Mutating an antibody against ParE

The target is the plasmid stabilization system protein ParE from Roseobacteraceae: MRVVYLRSAAADLRWLRSYYGRVFPDGVPKARAAVRRMESLLLDNPFIGTATHRPEVRRLRIARTPFFVLYRPAPERIEILRVIDSRSLDSTIEAD

The starting antibody Fv, with its heavy and light chains each numbered sequentially: VH: QVQLQESGPGLVKPSETLSLTCAVSGYSIISGYYWGWIRQPPGKGLEWIGSINGEGITFYNPSLKSRVTISVDTSKNQFSLKLSSVTAADTAVYYCAGFDADTFSFENWGQGTLVTVSS VL: QSVLTQPPSVSAAPGQKVTISCSGSSSNDGDYFVSWYQQLPGTAPKRLIYDDDDRPSGIPDRFSGSKSGTSATLGITGLQTGDEADYYCGTLGSKNLYVFGGGTKLEIK

Modelled complex:
Amino acid sequence: MRVVYLRSAAADLRWLRSYYGRVFPDGVPKARAAVRRMESLLLDNPFIGTATHRPEVRRLRIARTPFFVLYRPAPERIEILRVIDSRSLDSTIEAD
Amino acid sequence: QVQLQESGPGLVKPSETLSLTCAVSGYSIISGYYWGWIRQPPGKGLEWIGSINGEGITFYNPSLKSRVTISVDTSKNQFSLKLSSVTAADTAVYYCAGFDADTFSFENWGQGTLVTVSS
Amino acid sequence: QSVLTQPPSVSAAPGQKVTISCSGSSSNDGDYFVSWYQQLPGTAPKRLIYDDDDRPSGIPDRFSGSKSGTSATLGITGLQTGDEADYYCGTLGSKNLYVFGGGTKLEIK
């Protein structure tokens, strides 16, 4: 079981790391730690996130950040579809 | 403003099934939370029994798993606990509570109901 | 399976400060965040702290949390007689299994 970022999420994750580094002291290590904790949580608890209107897609806040992920549990992996800032207009979008 | 209220018999005979219902108001049972049962024997600590989400996905305390069934009734906005083959050790105050996946904690609690297992 | 260990009791006088510890005896990659709950006599538990150190709205700032490694601490300053209660830590372990600590009775002299 592993976490996989789909192409749609890769740019989102880069944006999260850039934002975190710009806004907070020690932001880049903190962002990396928050993302790794989220990944570990999902591997241990694939269904911890809340349901969305799409039955296979779930939403989970990245702890200690304003970001959440849209993700999909699959038999051999956790697929991250998006990484979204909860304060942006995109935060109202559940996985398309 | 989420409110939870436990209901069910306060007295259960040994070897029978303890059955409780939690009514949720002010929040939809299918939105965002896992719904948990926690118990507390008199003078003792809290013990998590299990949780269920609005989709019916359950997780149970391994020490109780063989005797526990938690279910959800979305049309009534309720979830329930059944604990089979009870003994005096199952005498406790039983709480229902809402587990917030954003904070990974039990945010809202019912007032609790005492269930006594006695002949 | 995670185990959370708390001292059985602590005591202090009004106006003083106490700390209550919560230690994991073992953890896997799934032990992430500690929450604290207050249970006043005869009442249901109430959440005091989540995410190790965050306070819900309505919780006074004299309640604080911290965590280092597998050890978490609840701090209470400016103790009041109304703080006499049982305090529990809790965490979400792996496979969505929740664990409470054994509880700590706070006695105010």

All structures here are computed, and every effect is a prediction drawn from the modelled interface, not a measurement.

Step 1. What happens with glutamate in place of heavy Tyr34, in CDR-H1? Prediction: affinity falls. The tyrosine hydrogen-bonds to the backbone of Phe47, in a target loop, whereas the glutamate variant cannot be placed reliably on ParE. A small, charged side chain probably makes a poor substitute for a broad ring beside this hydrophobic residue. The starting design remains the running best.

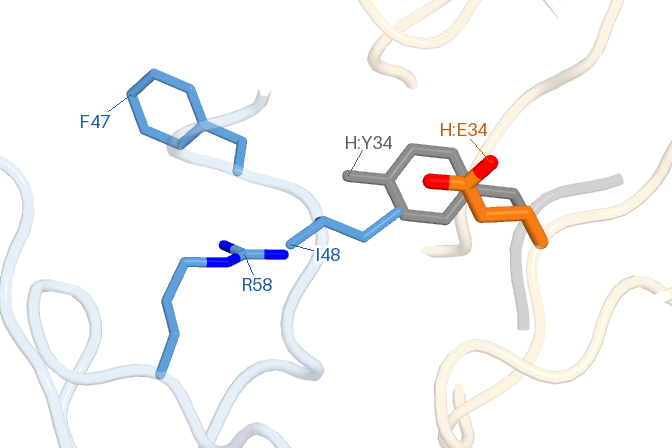
Glutamate in place of heavy Tyr34 near target Phe47, Ile48 and Arg58, with the old side chain gray, the new one orange and target residues blue. Here and below, any dashes link polar atoms that lie close in one sampled model; a bond that most other predictions lack is treated as absent in the text.

Step 2. How does the design respond to valine in place of heavy Asn53, in CDR-H2? Prediction: a loss of affinity. The asparagine has no consistent contact with ParE, and the valine variant's position on the target is uncertain, so the contacts offer no explanation. Asn53 may help shape its own loop, and it stays.

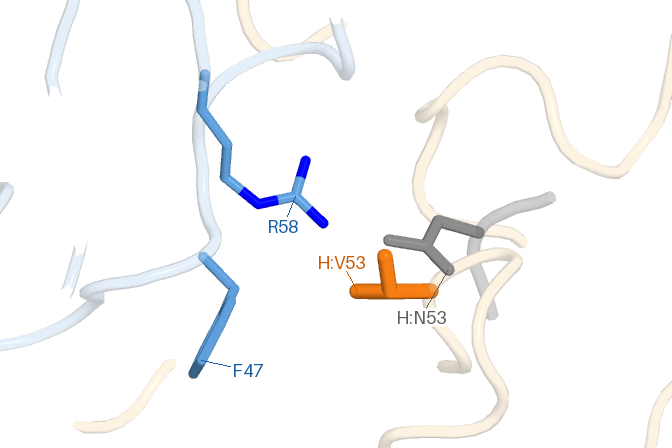
Valine in place of heavy Asn53, with target Phe47 and Arg58.

Step 3. What is the effect of leucine in place of light Ser94, in CDR-L3? Prediction: affinity falls. The serine rests against target Asp44, and with leucine no dependable model of the complex emerges. A larger, oily side chain may be awkward next to that carboxylate. The mutation is dropped.

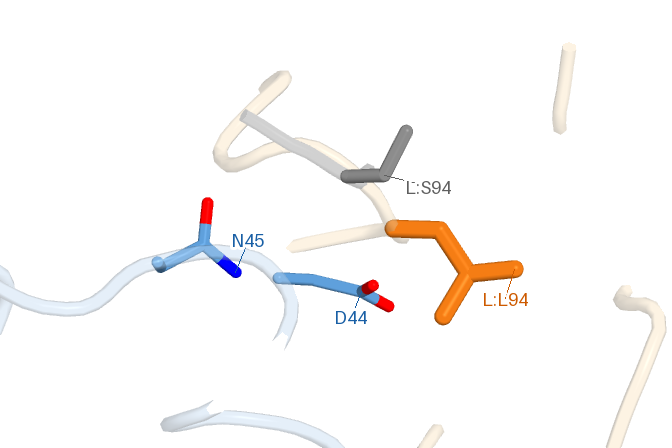
Leucine in place of light Ser94, with target Asp44 and Asn45.

Step 4. What about tyrosine in place of light Lys95, in the same loop? Prediction: affinity is about unchanged. The lysine hydrogen-bonds through its backbone to target Asn45 and to the backbone of Asp44, while the tyrosine only grazes Asp44. Neither bond uses the lysine side chain, which may be why it is replaceable, although their loss shows no clear cost either. The running best keeps Lys95.

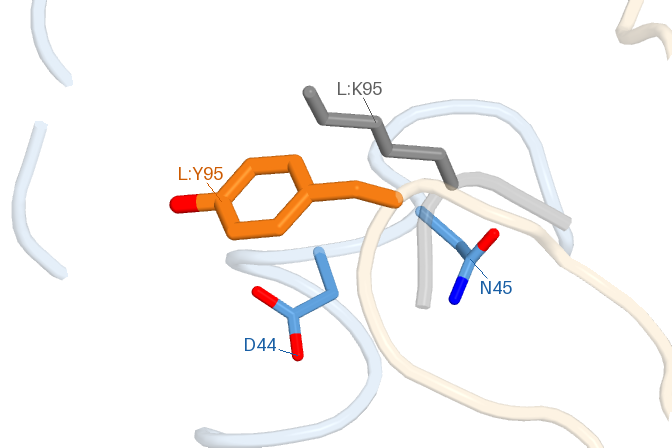
Tyrosine in place of light Lys95, with target Asp44 and Asn45.

Step 5. What follows from arginine in place of light Asn96, also in CDR-L3? Prediction: a loss of affinity. The asparagine nestles against target Asn45 and hydrogen-bonds to it through its own backbone. The arginine variant has no trustworthy placement, perhaps because a long, charged side chain does not fit where a compact amide does. Asn96 is retained.

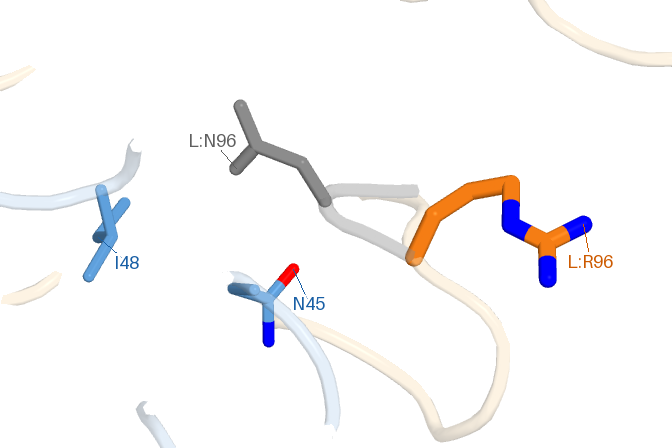
Arginine in place of light Asn96, with the variant overlaid on the earlier design's pose near target Asn45 and Ile48.

Step 6. What happens with tryptophan in place of heavy Tyr34? Prediction: affinity rises. The tyrosine's hydrogen bond to the backbone of target Phe47 gives way to packing between the tryptophan and that residue. Taken with the glutamate result, this suggests that aromatic surface matters more here than that particular bond. Heavy Trp34 enters the running best.

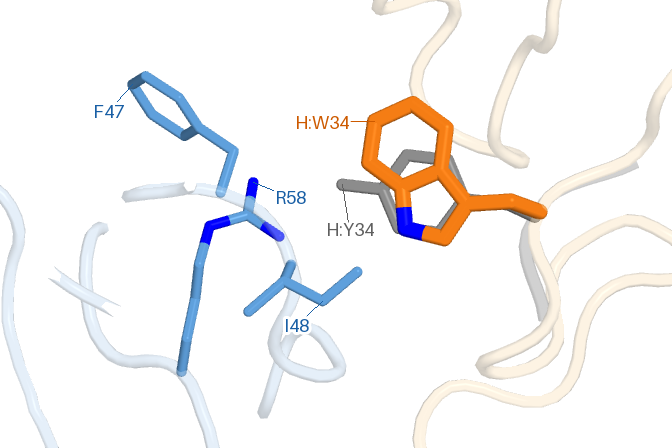
Tryptophan in place of heavy Tyr34, with target Phe47, Ile48 and Arg58.

Step 7. How does the design fare with glutamate in place of light Phe33, in CDR-L1? Prediction: a gain in affinity. The phenylalanine lies against target Arg37, Ala63 and Arg64. Glutamate keeps the last two contacts and forms a salt bridge with Arg37, and an acid plausibly suits a site flanked by arginines. Elsewhere, heavy Trp34 gains packing with target Ile48 and a hydrogen bond to its backbone, and heavy Phe104 reaches Ala63, while light Tyr32, Ser94 and Lys95 lose contacts with Asp44. Light Glu33 is carried forward.

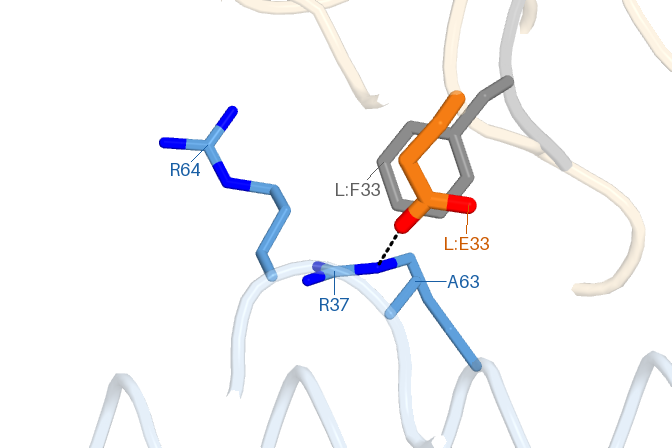
Glutamate in place of light Phe33, with target Arg37, Ala63 and Arg64.

Step 8. What is the effect of isoleucine in place of heavy Phe59, in CDR-H2? Prediction: affinity rises sharply. The phenylalanine has no lasting contact with ParE and the isoleucine merely brushes target Asn45, too little to explain so large a change. The smaller side chain may let the antibody settle differently. Heavy Trp34 now meets Asn45, the backbone of light Asp31 hydrogen-bonds to Arg64, and light Tyr32 leaves Leu41 and Asp44 to lean on Arg37, although light Asp53 loses its salt bridge with Arg64. Heavy Ile59 joins the running best.

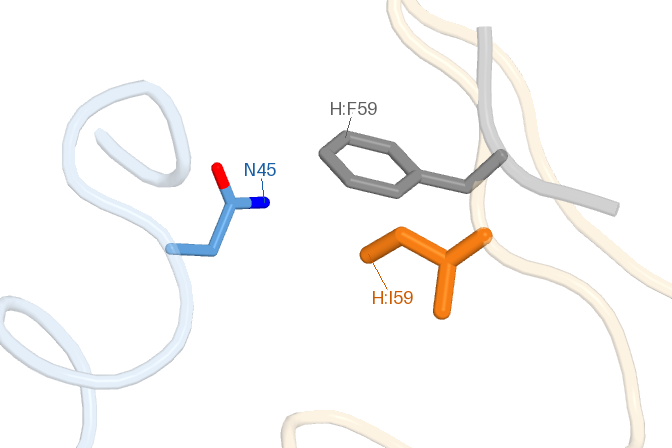
Isoleucine in place of heavy Phe59, with target Asn45.

Step 9. What about isoleucine in place of heavy Phe104, in CDR-H3? Prediction: no appreciable change in affinity. The ring covers target Leu41, Leu60, Arg61 and Ala63, whereas isoleucine only skims Leu41 and Ala63. Light Asn96 also loses a hydrogen bond to the Leu41 backbone. Heavy Asp102, however, gains packing with Arg61 and a hydrogen bond to its backbone, which may compensate. Phe104 stays.

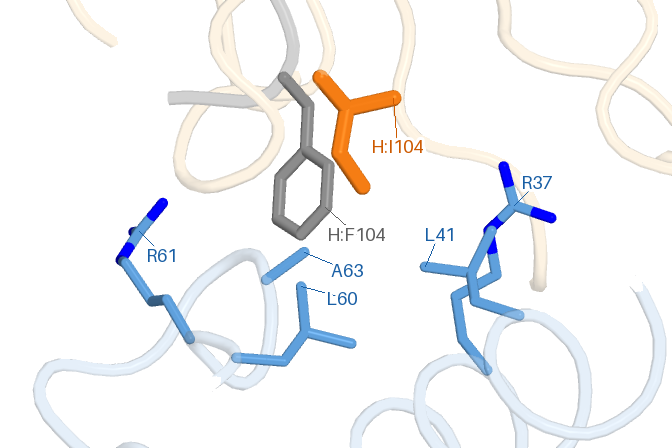
Isoleucine in place of heavy Phe104, with target Arg37, Leu41, Leu60, Arg61 and Ala63.

Step 10. What follows from threonine in place of light Asn96? Prediction: affinity falls. In the running best, the asparagine side chain hydrogen-bonds to the backbone of target Leu41. Threonine, possibly too short to do so, makes only a glancing contact with Asn45. Light Tyr32 takes up a bond to Leu41 and light Asp51 gains one to Arg64, but light Asp31 and Tyr32 lose their backbone bonds to Arg64, and heavy Trp34 parts from Asn45. The mutation is set aside.

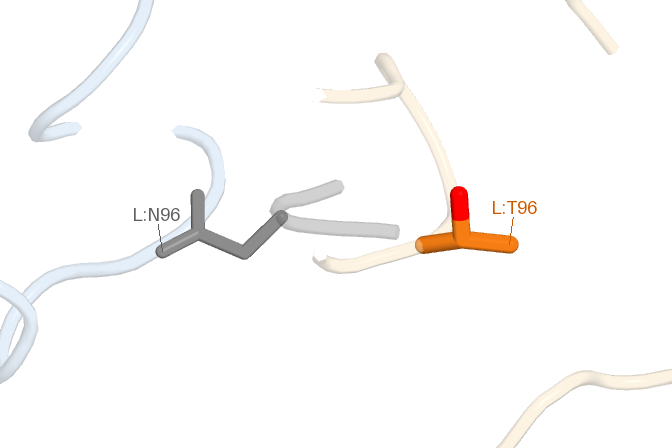
Threonine in place of light Asn96, with the old binder overlaid on the new pose and no target residue close enough to draw.

Step 11. How does the design respond to serine in place of light Tyr32, in CDR-L1? Prediction: affinity holds about level. The tyrosine's contact with target Arg37 disappears, as does the packing of light Glu33 against Arg64, but serine preserves the backbone hydrogen bond to Arg64. The ring therefore seems to add little in this arrangement. The running best is unchanged.

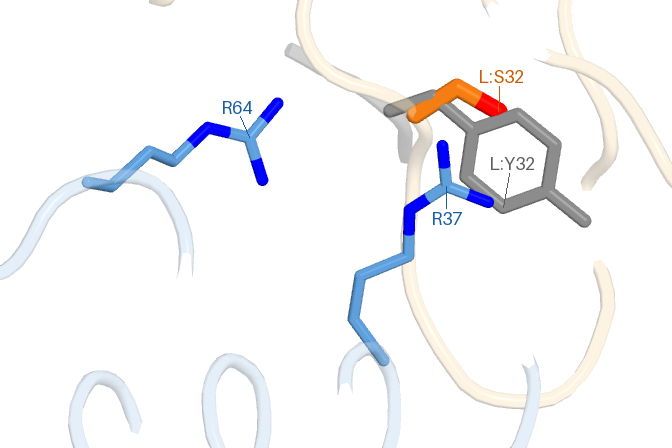
Serine in place of light Tyr32, with target Arg37 and Arg64.

Step 12. What happens with tryptophan in place of light Asp52, in CDR-L2? Prediction: a loss of affinity. The aspartate forms a salt bridge with target Arg64, while tryptophan simply lies against it. Light Asp31 and Tyr32 both lose their backbone hydrogen bonds to Arg64, suggesting that the bulky ring disturbs how this arginine is held. The positive charge of light Lys67, in the framework, is no longer close to Arg64, but any relief appears insufficient. Asp52 is kept.

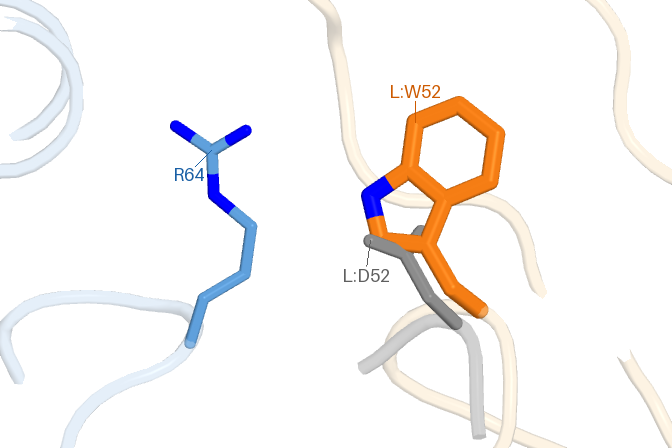
Tryptophan in place of light Asp52, with target Arg64.

Step 13. What is the effect of arginine in place of heavy Glu55, in CDR-H2? Prediction: affinity falls steeply. The glutamate makes a salt bridge with Arg58, on a target strand, and the arginine variant yields no reliable bound arrangement. Reversing the charge probably turns an attraction into a repulsion. Glu55 stays.

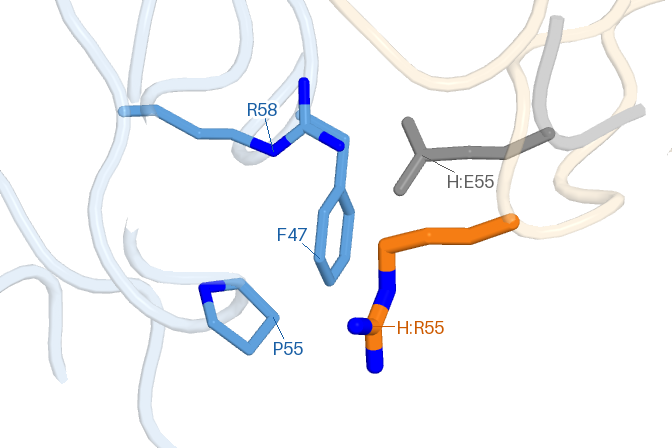
Arginine in place of heavy Glu55, with target Phe47, Pro55 and Arg58.

Step 14. How does the design fare with asparagine in place of light Asp52? Prediction: affinity is much the same. The salt bridge with target Arg64 fades to a faint contact and light Tyr32 loses its backbone bond to Arg64, while the like-charge encounter between light Lys67 and Arg64 also disappears. Since a neutral amide is tolerated and tryptophan is not, small size or polarity probably matters more here than charge. The mutation is not carried forward.

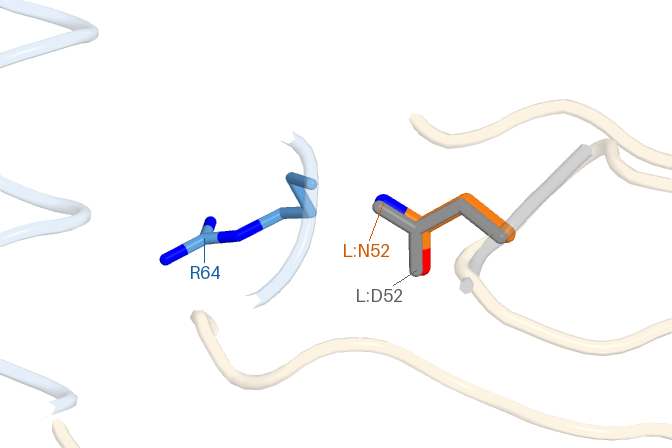
Asparagine in place of light Asp52, with target Arg64.

Step 15. What about aspartate in place of light Glu33? Prediction: affinity falls. Both acids form a salt bridge with target Arg37 and sit against Ala63 and Arg64, so the contacts alone do not account for the difference. Glutamate's extra methylene may allow better geometry between the two arginines. Glu33 remains.

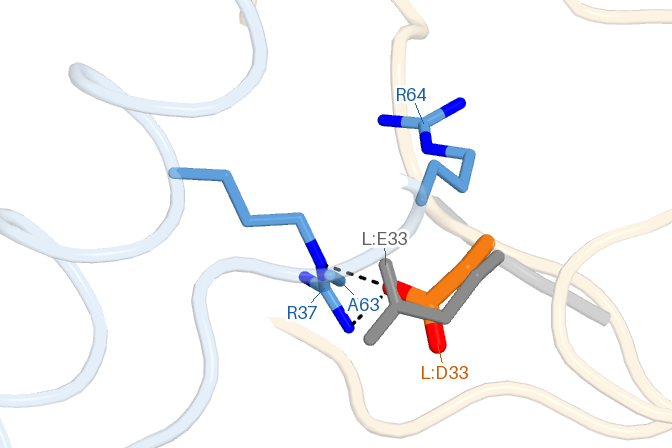
Aspartate in place of light Glu33, with target Arg37, Ala63 and Arg64.

Step 16. What follows from phenylalanine in place of light Asp31, in CDR-L1? Prediction: a large loss of affinity. This position's backbone hydrogen bond switches from target Arg64 to Arg37, and light Tyr32 leaves Arg37 for the Ser40 backbone. Heavy Trp34 gives up its Asn45 contact and its bond to Ile48 while gaining Phe47, and heavy Phe99 meets Ile48. Changes across both chains suggest that replacing a small acid with a ring near Arg64 shifts the whole antibody into a poorer fit. Asp31 is retained.

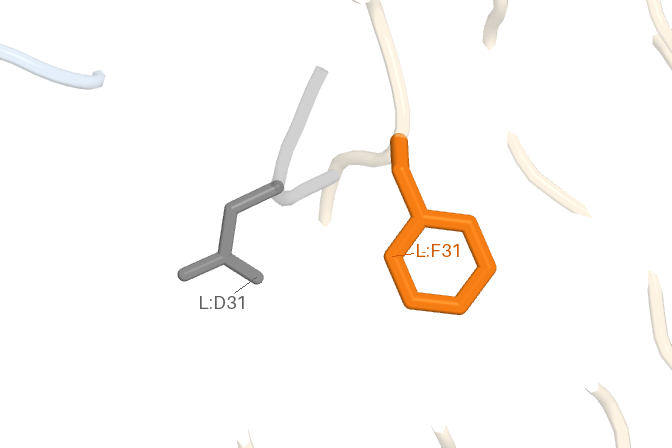
Phenylalanine in place of light Asp31, with the old binder overlaid on the new pose and no target residue close enough to draw.

Step 17. What happens with aspartate in place of light Asn96? Prediction: affinity falls sharply. The hydrogen bond to the backbone of target Leu41 is lost, and aspartate finds no stable contact with ParE. It is nearly the same shape as asparagine but cannot donate a hydrogen bond to a backbone carbonyl, and its charge may be unwelcome near target Asp44. With the arginine and threonine results, this points to a need for a neutral donor of the right length. Asn96 stays.

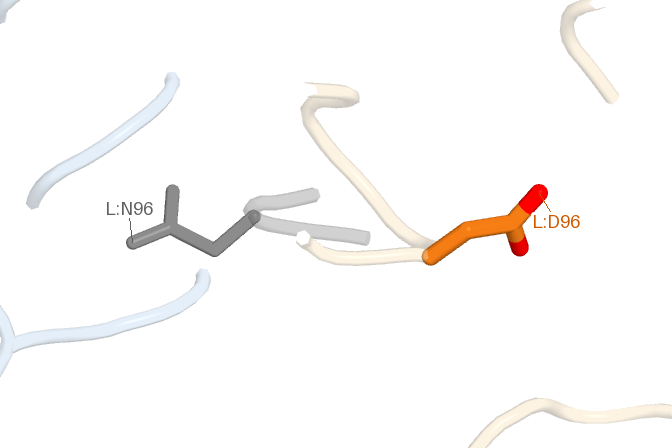
Aspartate in place of light Asn96, with the old binder overlaid on the new pose and no target residue close enough to draw.

Step 18. How does the design respond to threonine in place of heavy Ala101, in CDR-H3? Prediction: a gain in affinity. Alanine makes light contact with target Ile48 and Leu60, and threonine extends this to Thr50 and Arg61. The slightly larger side chain may fill spare room between the target's loop and strand, though all these contacts are faint. Heavy Thr101 enters the running best.

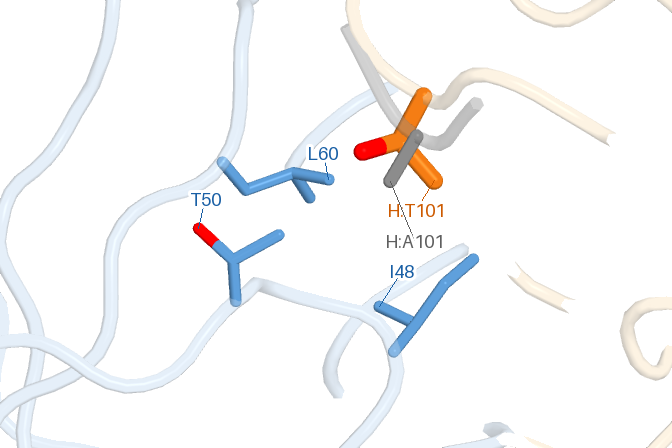
Threonine in place of heavy Ala101, with target Ile48, Thr50 and Leu60.

The best design overall has tryptophan in place of heavy Tyr34, isoleucine in place of heavy Phe59, threonine in place of heavy Ala101 and glutamate in place of light Phe33. It shows a large predicted gain in affinity over the start, and its interface is modelled with confidence.

Its sequence: VH: QVQLQESGPGLVKPSETLSLTCAVSGYSIISGYWWGWIRQPPGKGLEWIGSINGEGITIYNPSLKSRVTISVDTSKNQFSLKLSSVTAADTAVYYCAGFDTDTFSFENWGQGTLVTVSS VL: QSVLTQPPSVSAAPGQKVTISCSGSSSNDGDYEVSWYQQLPGTAPKRLIYDDDDRPSGIPDRFSGSKSGTSATLGITGLQTGDEADYYCGTLGSKNLYVFGGGTKLEIK

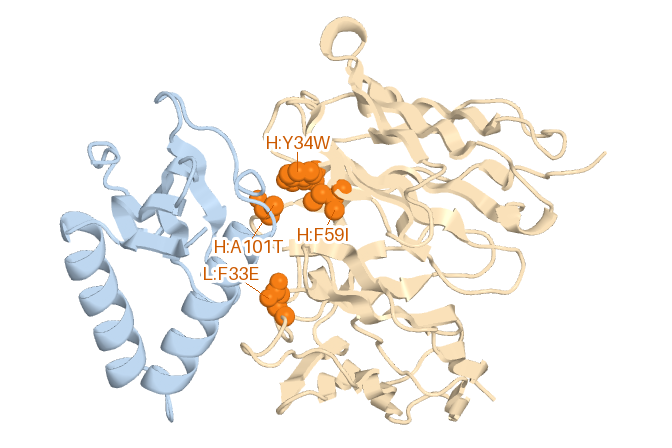
The whole final complex, with the target pale blue, the binder pale orange and the side chains that differ from the start as orange spheres.

Against ParE, the predictions favor acids facing the target's arginines. Heavy Glu55 pairs with Arg58, and light Glu33 pairs with Arg37, where glutamate does better than either aspartate or phenylalanine. In the final model, heavy Asp102 also bridges to Arg59 and light Asp51 to Arg61, though neither is tested by mutation, while light Asp31 and Asp52 both bridge to Arg64. Of that pair, position 52 tolerates a neutral amide.

Between these charges, the predictions favor a large aromatic at heavy 34, where tryptophan ends up against target Asn45 and Ile48, and asparagine at light 96 to bond with the Leu41 backbone. Isoleucine is preferred to phenylalanine at heavy 59, and threonine to alanine at heavy 101, although both touch the target only lightly. Heavy Phe104 covers the patch around Leu41, Leu60 and Ala63, but isoleucine does about as well. Light 32 and 95 also accept the substitutes tried.

The predictions argue against a positive charge at heavy 55, bulky rings at light 31 and 52 beside Arg64, and glutamate at heavy 34. They also disfavor valine at heavy 53, leucine at light 94, and arginine, threonine or especially aspartate at light 96.